The target was glucosamine 6-phosphate N-acetyltransferase from Aureobasidium pullulans. Its binding site combined an exposed β-strand and its flanking loops with one face of a neighbouring helix.

Target sequence: MKTKGKEWYHCIVIDDGEKIIGAATMIVDRKFIQNFTTIAHVEEVCISSSHQKQGLGLLLINALNALAMESLGVDKLILNCSEDNVGFYEKCGYERAGVQMRVERKKKK

Starting binder, an 85-residue miniprotein: NLLDDENSPALIELSKDEDGNPTIIAIFIIDPKDQDLEDNPRFEFTVEEDGELVGRQINKVKMSKRAQRRFRRRIRRVIRKLLRQ

Predicted starting complex, target first:
């Protein structure tokens, strides 16, 4: 029996001793388990802006990648980011793969 | 001693397995620019039957008893906040 709508939510946070200063979530798509291909969608990445936090950003995403691929059997991680952030994700091992497309429900007059 | 600095960053991984059981790993960050965390203190937190969060160090990196107590206390507080939201 398939567990419909059950998604694997994983969260990594960075605490600085006072507060959470960085977070990322990952949703594992189990639809591909039968083909031994598992895809994770990285979402809701936020990192407080500061020079110290830039090093923590790499730690955050590298730790998320390791959790996904080394512990959870994820074969591929996918995310969307602004152009300003492409360089950061390339340092984390990501490559450009495509463009995000969307359609929104039209607002009522 | 850097391992006694209560303001050092901590990285906390919160996951759920296929049965919905939480897995919680906390890592003490010694150097934020060092991407190799293998030599950083690493703790596993479990929820006991009475709801208590119990943390234990799962690797052999040296850490004083006082630093361990402070870190476990700090991380329990953070985890409880995260689980309530």
């Amino acid at each position: 029996m398939k567990t419909k709508g059950k998604e694997w939510y994983h969260c990594i946070v960075i605490d600085d001793g006072e507060k959470i200063i960085g977070a990322a979530t990952m949703i594992v798509d189990r639809k591909f388990i039968q083909n031994f291909t598992t895809i994770a969608h990285v979402e809701e990445v936020c990192i407080s802006s500061s020079h110290q936090k830039q090093g923590l950003g790499l730690l955050l995403i590298n730790a998320l990648n390791a959790l996904a691929m080394e512990s959870l059997g994820v074969d591929k991680l996918i995310l969307n980011c602004s152009e300003d952030n492409v360089g950061f994700y390339e340092k984390c091992g990501y490559e450009r793969a495509g463009v995000q497309m969307r359609v929104e429900r039209k607002k009522k007059k | 001693n850097l391992l006694d600095d209560e303001n050092s960053p901590a990285l906390i991984e919160l996951s759920k397995d296929e049965d919905g059981n939480p897995t919680i790993i906390a890592i003490f960050i010694i150097d934020p620019k060092d991407q190799d965390l293998e030599d950083n203190p690493r703790f596993e937190f479990t929820v006991e039957e009475d709801g208590e969060l119990v943390g234990r160090q799962i690797n052999k990196v040296k850490m004083s008893k006082r630093a361990q107590r402070r870190f476990r206390r700090r991380i329990r507080r953070v985890i409880r906040k995260l689980l309530r939201q």

All structures were computed, and every verdict on binding came from assessing those models, not from measurement. Each trial applied its swaps to the working design, the best binder up to that point, and was compared with it.

## Trial 1

Ser15Gln was predicted to bind far worse. Ser15, on the binder's first strand, had rested against target His10 and hydrogen-bonded to it. With glutamine, the binder could not be placed reliably. The longer side chain may not have fitted where serine's short hydroxyl did.

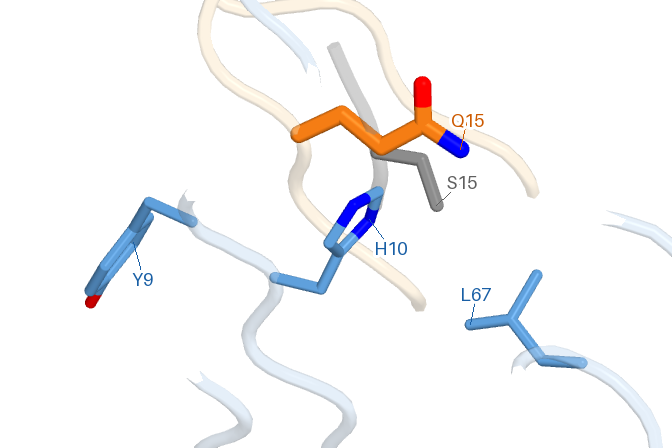
Ser15Gln near target Tyr9, His10 and Leu67, with the old side chain gray, the new one orange and target residues blue. These views use one predicted model apiece and draw its polar contacts as dashes; the text counts only contacts that most of the models share.

## Trial 2

Leu14Thr+Arg74Tyr made predicted binding far worse. Binder Leu14 had paired its strand backbone with target Cys11, while Arg74, on the binder's helix, had formed a salt bridge and a hydrogen bond with target Asp15. The variant had no dependable binding geometry. Tyrosine lacks the charge for that bridge, but either swap could have been responsible.

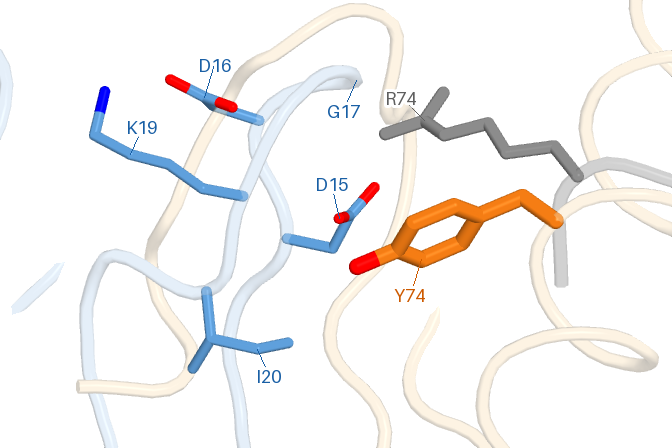
Arg74Tyr, laid onto the earlier design's pose, near target Asp15, Asp16 and Gly17.

## Trial 3

Ile29Thr+Val78Arg was also predicted to bind far worse. Binder Ile29, in a loop, had leaned on target Leu59, and Val78, in the helix, had lain against target Asp15. Both hydrophobic side chains became polar, and the modelled complex was too uncertain to reveal which mattered.

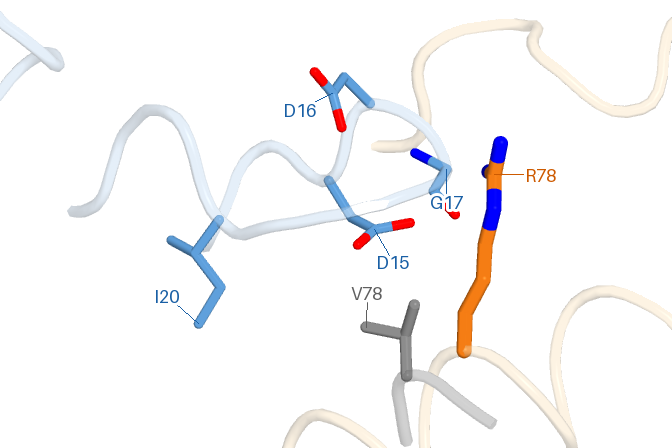
Val78Arg near target Asp15, Gly17 and Ile20.

## Trial 4

With Arg74Val alone, the binder was predicted to bind far worse and had no well-defined position on the target. Valine can supply neither the salt bridge to target Asp15 nor the hydrogen bond to its backbone, which suggested that arginine anchored the binder's helix there.

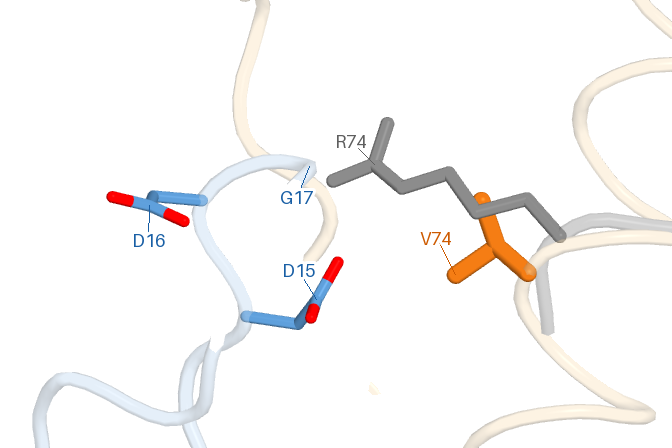
Arg74Val, superimposed on the earlier design's pose, near target Asp15, Asp16 and Gly17.

## Trial 5

Lys16Ile+Asn21Lys was predicted to bind better and became the working design. Lys16, on the binder's first strand, had only grazed target Trp8 and Tyr9. Ile16 made backbone hydrogen bonds with both and settled against Tyr9, while binder Leu82 gained contact with target Ile20. Position 21, on the second strand, had no lasting target contact before or after. Isoleucine favors strand geometry and suits an aromatic neighbour, making it the likelier contributor, although neither swap was tested alone.

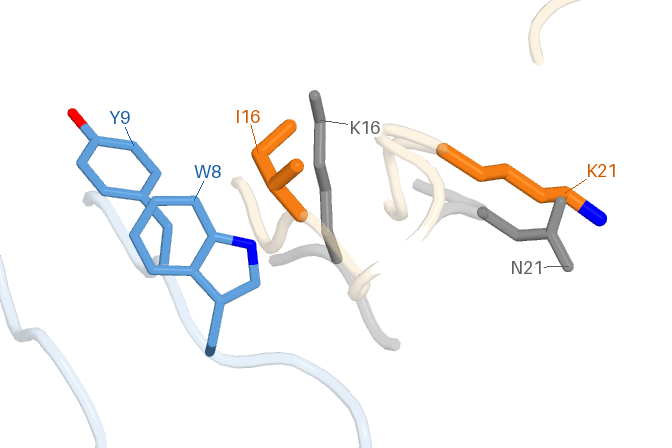
Lys16Ile+Asn21Lys, with target Trp8 and Tyr9.

## Trial 6

Glu13Met was predicted to bind far worse. Glu13, on the binder's first strand, had contacted target Ile12; methionine kept that contact and added His10 and Leu67. Binder Lys81 also gained a hydrogen bond to the backbone of target Glu18. However, binder Ile29 left target Leu59, and binder Gln35 lost its contact with Leu58 and its hydrogen bond to the Leu59 backbone. The added hydrophobic packing may have shifted the binder at the expense of its hold on the target helix.

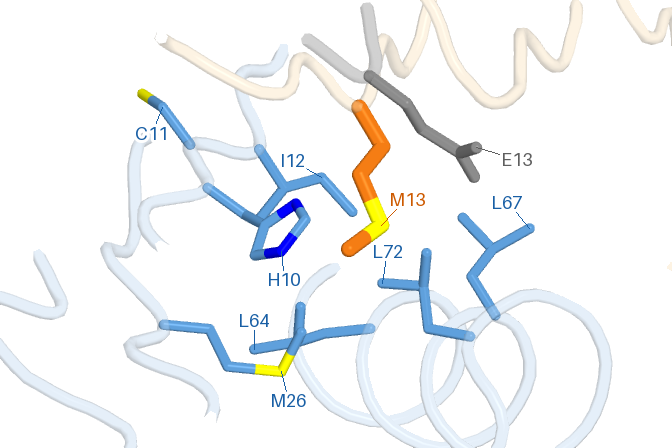
Glu13Met near target His10, Ile12 and Leu67.

## Trial 7

For Ile16Asp+Val78Asn, predicted binding was far worse. Binder Ile16 had paired with target Trp8 and Tyr9, and Val78 had touched target Asp15 and Ile20. No trustworthy arrangement emerged for the variant. Aspartate is a poor strand former and asparagine a poor partner for isoleucine, so both swaps were plausible causes.

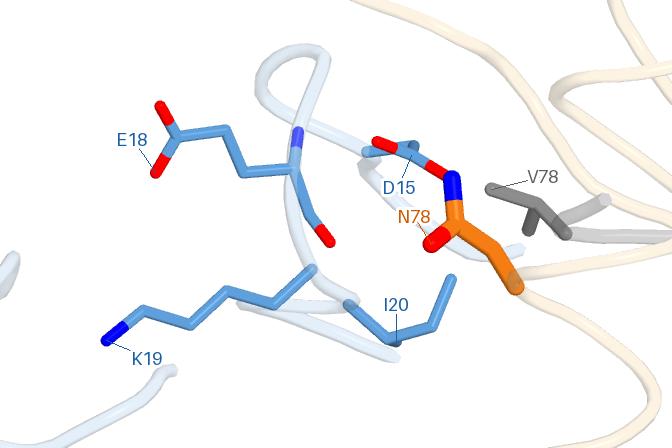
Val78Asn near target Asp15, Glu18 and Ile20.

## Trial 8

Val78Ala left predicted binding about the same and was not kept. The smaller side chain on the binder's helix lost contact with target Ile20 and only brushed Asp15. Valine's packing therefore seemed dispensable, at least when its replacement was small, nonpolar and suited to a helix.

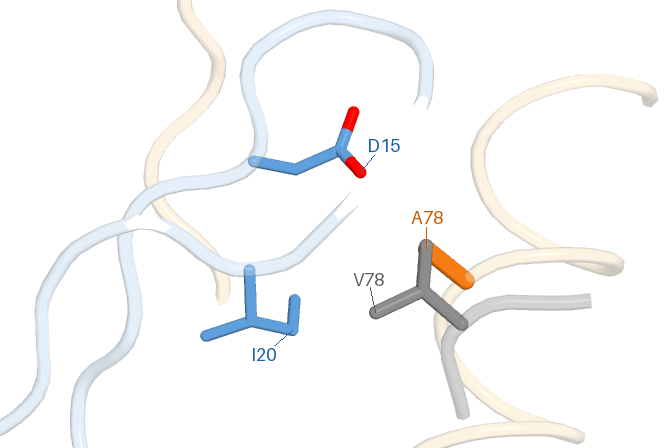
Val78Ala with target Asp15 and Ile20.

## Trial 9

Leu14Val+Ser15Asp was predicted to bind far worse. On the binder's strand, Val14 preserved the backbone pairing with target Cys11, and Asp15 still touched and hydrogen-bonded to target His10. Position 15 no longer contacted target Glu7, however, and binder Gln35 lost its bond to the target's Leu59 backbone. Repulsion between the new aspartate and Glu7 was a possible cause, though the valine could also have contributed.

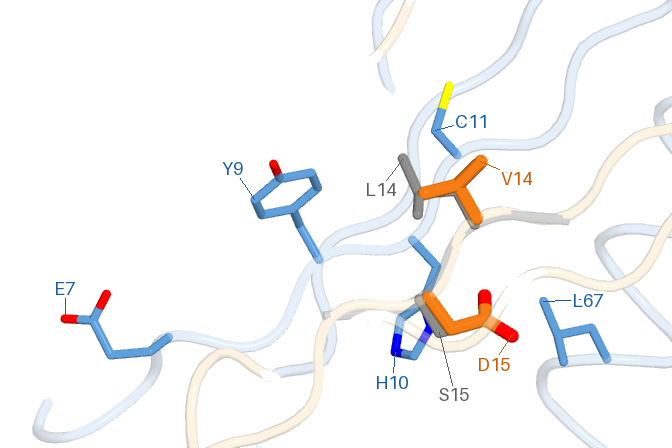
Leu14Val+Ser15Asp near target Glu7, His10 and Cys11.

## Trial 10

Glu6Val+Arg74Val gave far worse predicted binding. Binder loop residue 6 lost only a marginal contact with target Gly17. Val74 still lay against target Asp15 and Gly17, but without arginine's salt bridge and hydrogen bond, and binder Leu82 left target Ile20. Binder Arg77 took over the bridge to Asp15 and bonded to the backbones of target Gly17 and Glu18. Together with trial 4, this suggested that a nearby positive charge could not stand in for Arg74.

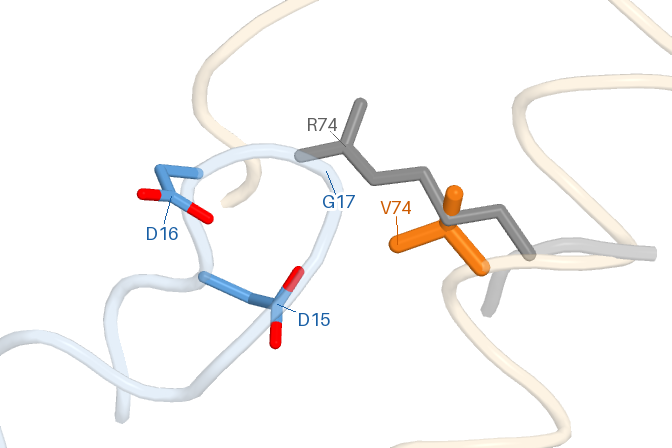
Arg74Val with target Asp15, Asp16 and Gly17.

## Trial 11

Ser15Met+Leu82Lys was predicted to bind far worse. Binder Met15 stayed against target His10 but lost serine's hydrogen bond and its contact with target Glu7. In the binder's helix, Leu82 had nestled against target Val13 and Ile20, whereas lysine merely skimmed them and Cys11. Binder Glu13 gained contact with target Leu67. The missing hydrogen bond, the charge beside a hydrophobic patch, or both could have explained the drop.

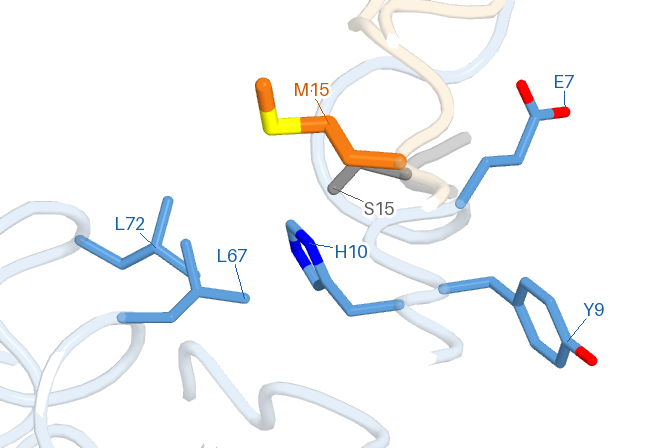
Ser15Met near target Glu7, Tyr9 and His10.

## Trial 12

With Leu82Phe, the binder was predicted to bind about as well as before, and leucine was retained. The ring covered target Val13 and Ile20 and reached Cys11, while binder Arg74 lost contact with target Gly17. This patch apparently accepted a larger hydrophobic residue without rewarding it.

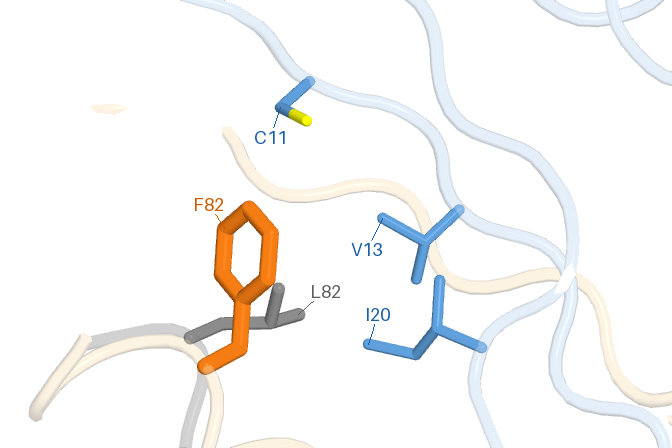
Leu82Phe with target Cys11, Val13 and Ile20.

## Trial 13

Asn7Ser made no appreciable difference to predicted binding and was set aside. Either residue in this binder loop made only glancing contact with target Asp16, consistent with a peripheral role. A backbone hydrogen bond appeared between binder Glu18 and target Lys6, without evident benefit.

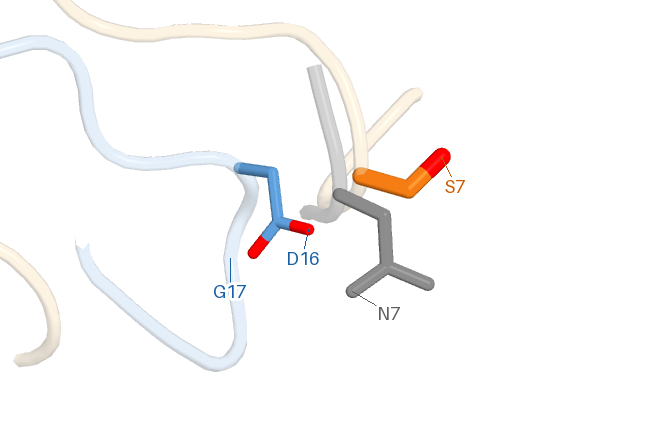
Asn7Ser near target Asp16 and Gly17.

## Trial 14

Ile29Ser was predicted to bind worse. The small polar side chain gave up this binder loop position's contact with target Leu59. Binder Ile30 picked up contacts with target Leu59 and Ile14, and binder Arg74 lost touch with target Gly17. The neighbouring isoleucine apparently did not make up for the hydrophobic cover lost at position 29.

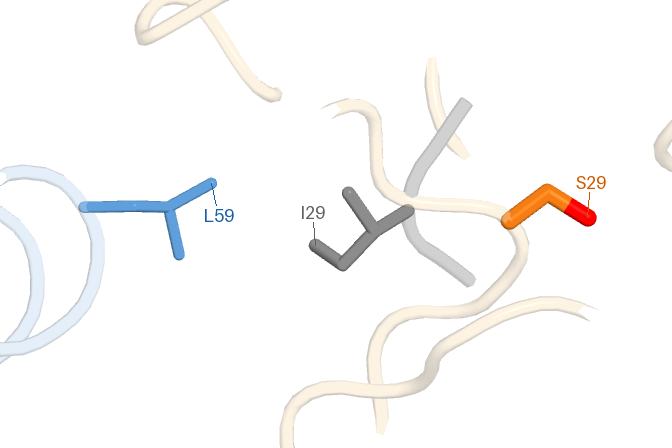
Ile29Ser with target Leu59.

## Trial 15

Predicted binding was worse with Thr23Val+Pro32Ile. On the binder's second strand, position 23 lost its faint contact with target Glu7, while Ile32, in a loop, touched target Gln54 and Leu56 as proline had. Binder Ser15 also lost its packing against target His10, and binder Ile16 lost both packing and backbone pairing with target Tyr9. That end of the strand pairing seemed to have loosened, but neither swap could be singled out.

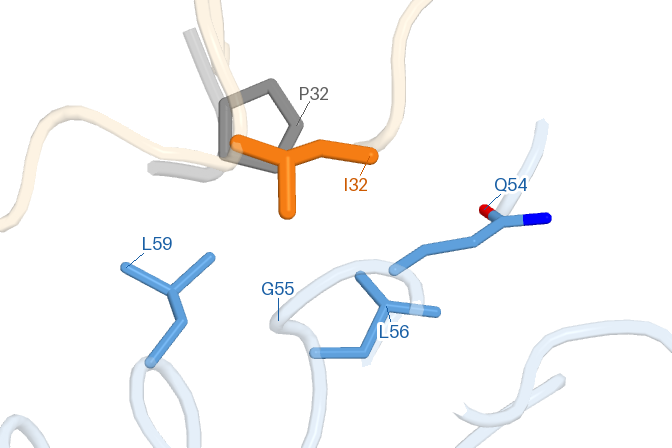
Pro32Ile near target Gln54, Leu56 and Leu59.

## Trial 16

Ser8Gly was predicted to bind better and was carried into the working design. In the loop before the binder's first strand, serine had barely reached target Asp15 and Asp16, and glycine brushed only Asp15. Farther away, binder Glu18 gained a backbone hydrogen bond with target Lys6, and binder Thr23 bonded to target Glu7. Glycine's flexibility may have let the strand settle more fully, but the local contacts did not explain the gain, and the Lys6 bond had brought no benefit in trial 13.

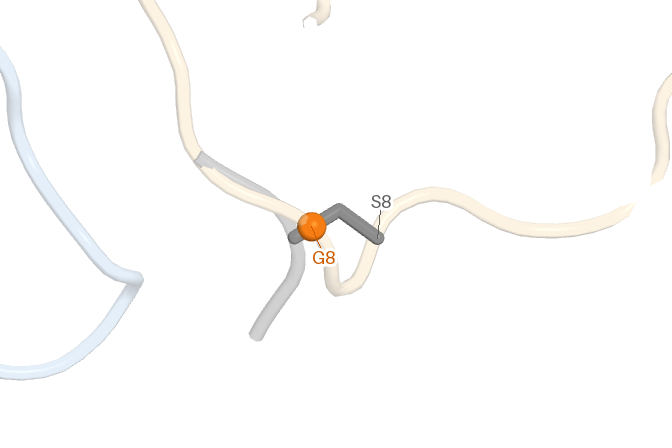
Ser8Gly, with no target residue close enough to be drawn.

## Trial 17

Asp5Met+Glu13Gln was predicted to bind about the same and was not adopted. Binder loop position 5 had no persistent target contact with either residue, and Gln13 lay against target Ile12 just as glutamate had. Set beside trial 6, this suggested that position 13 suited a polar side chain but did not need a charge.

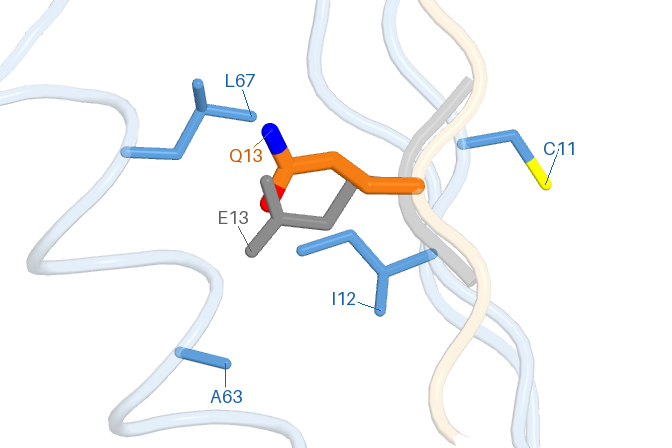
Glu13Gln near target Cys11, Ile12, Ala63 and Leu67.

## Final design

The best design was that of trial 16, carrying Ser8Gly+Lys16Ile+Asn21Lys. It was predicted to bind far better than the starting binder, and its interface was modelled with confidence.

Final sequence: NLLDDENGPALIELSIDEDGKPTIIAIFIIDPKDQDLEDNPRFEFTVEEDGELVGRQINKVKMSKRAQRRFRRRIRRVIRKLLRQ

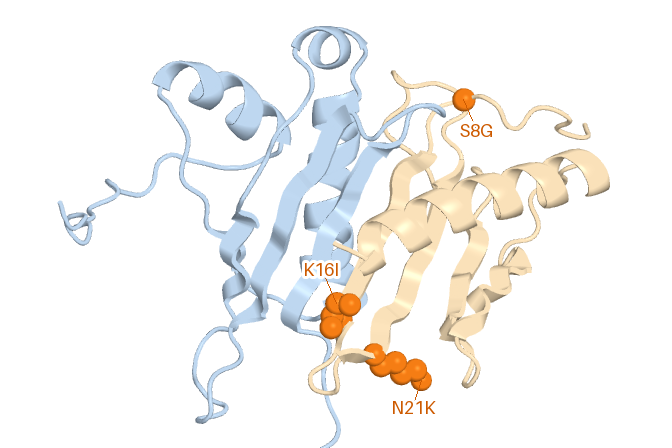
The whole final complex, with the target pale blue, the binder pale orange and the side chains that differ from the start as orange spheres.

The predictions favored a binder that extended the target's sheet, with binder residues 10 to 18 pairing their backbone along the target from Asp15 to Lys6. On this strand they favored serine at 15 beside target His10, glutamate or glutamine at 13, and isoleucine at 16 against target Tyr9, though the last arrived together with Lys21. Glycine was preferred to serine at binder position 8.

On the binder's helix, the models favored Arg74 bridging to target Asp15, valine or alanine at 78, and leucine or phenylalanine at 82 over target Val13 and Ile20. At the target's helix, they favored hydrophobic Ile29 against Leu59. Binder Leu11, Gln35 and Leu37 also contacted that helix but were never varied.

The predictions argued most directly against glutamine at 15, methionine at 13, serine at 29 and valine at 74. Aspartate at 15 or 16, methionine at 15, arginine or asparagine at 78 and lysine at 82 were also disfavored, but only in paired swaps.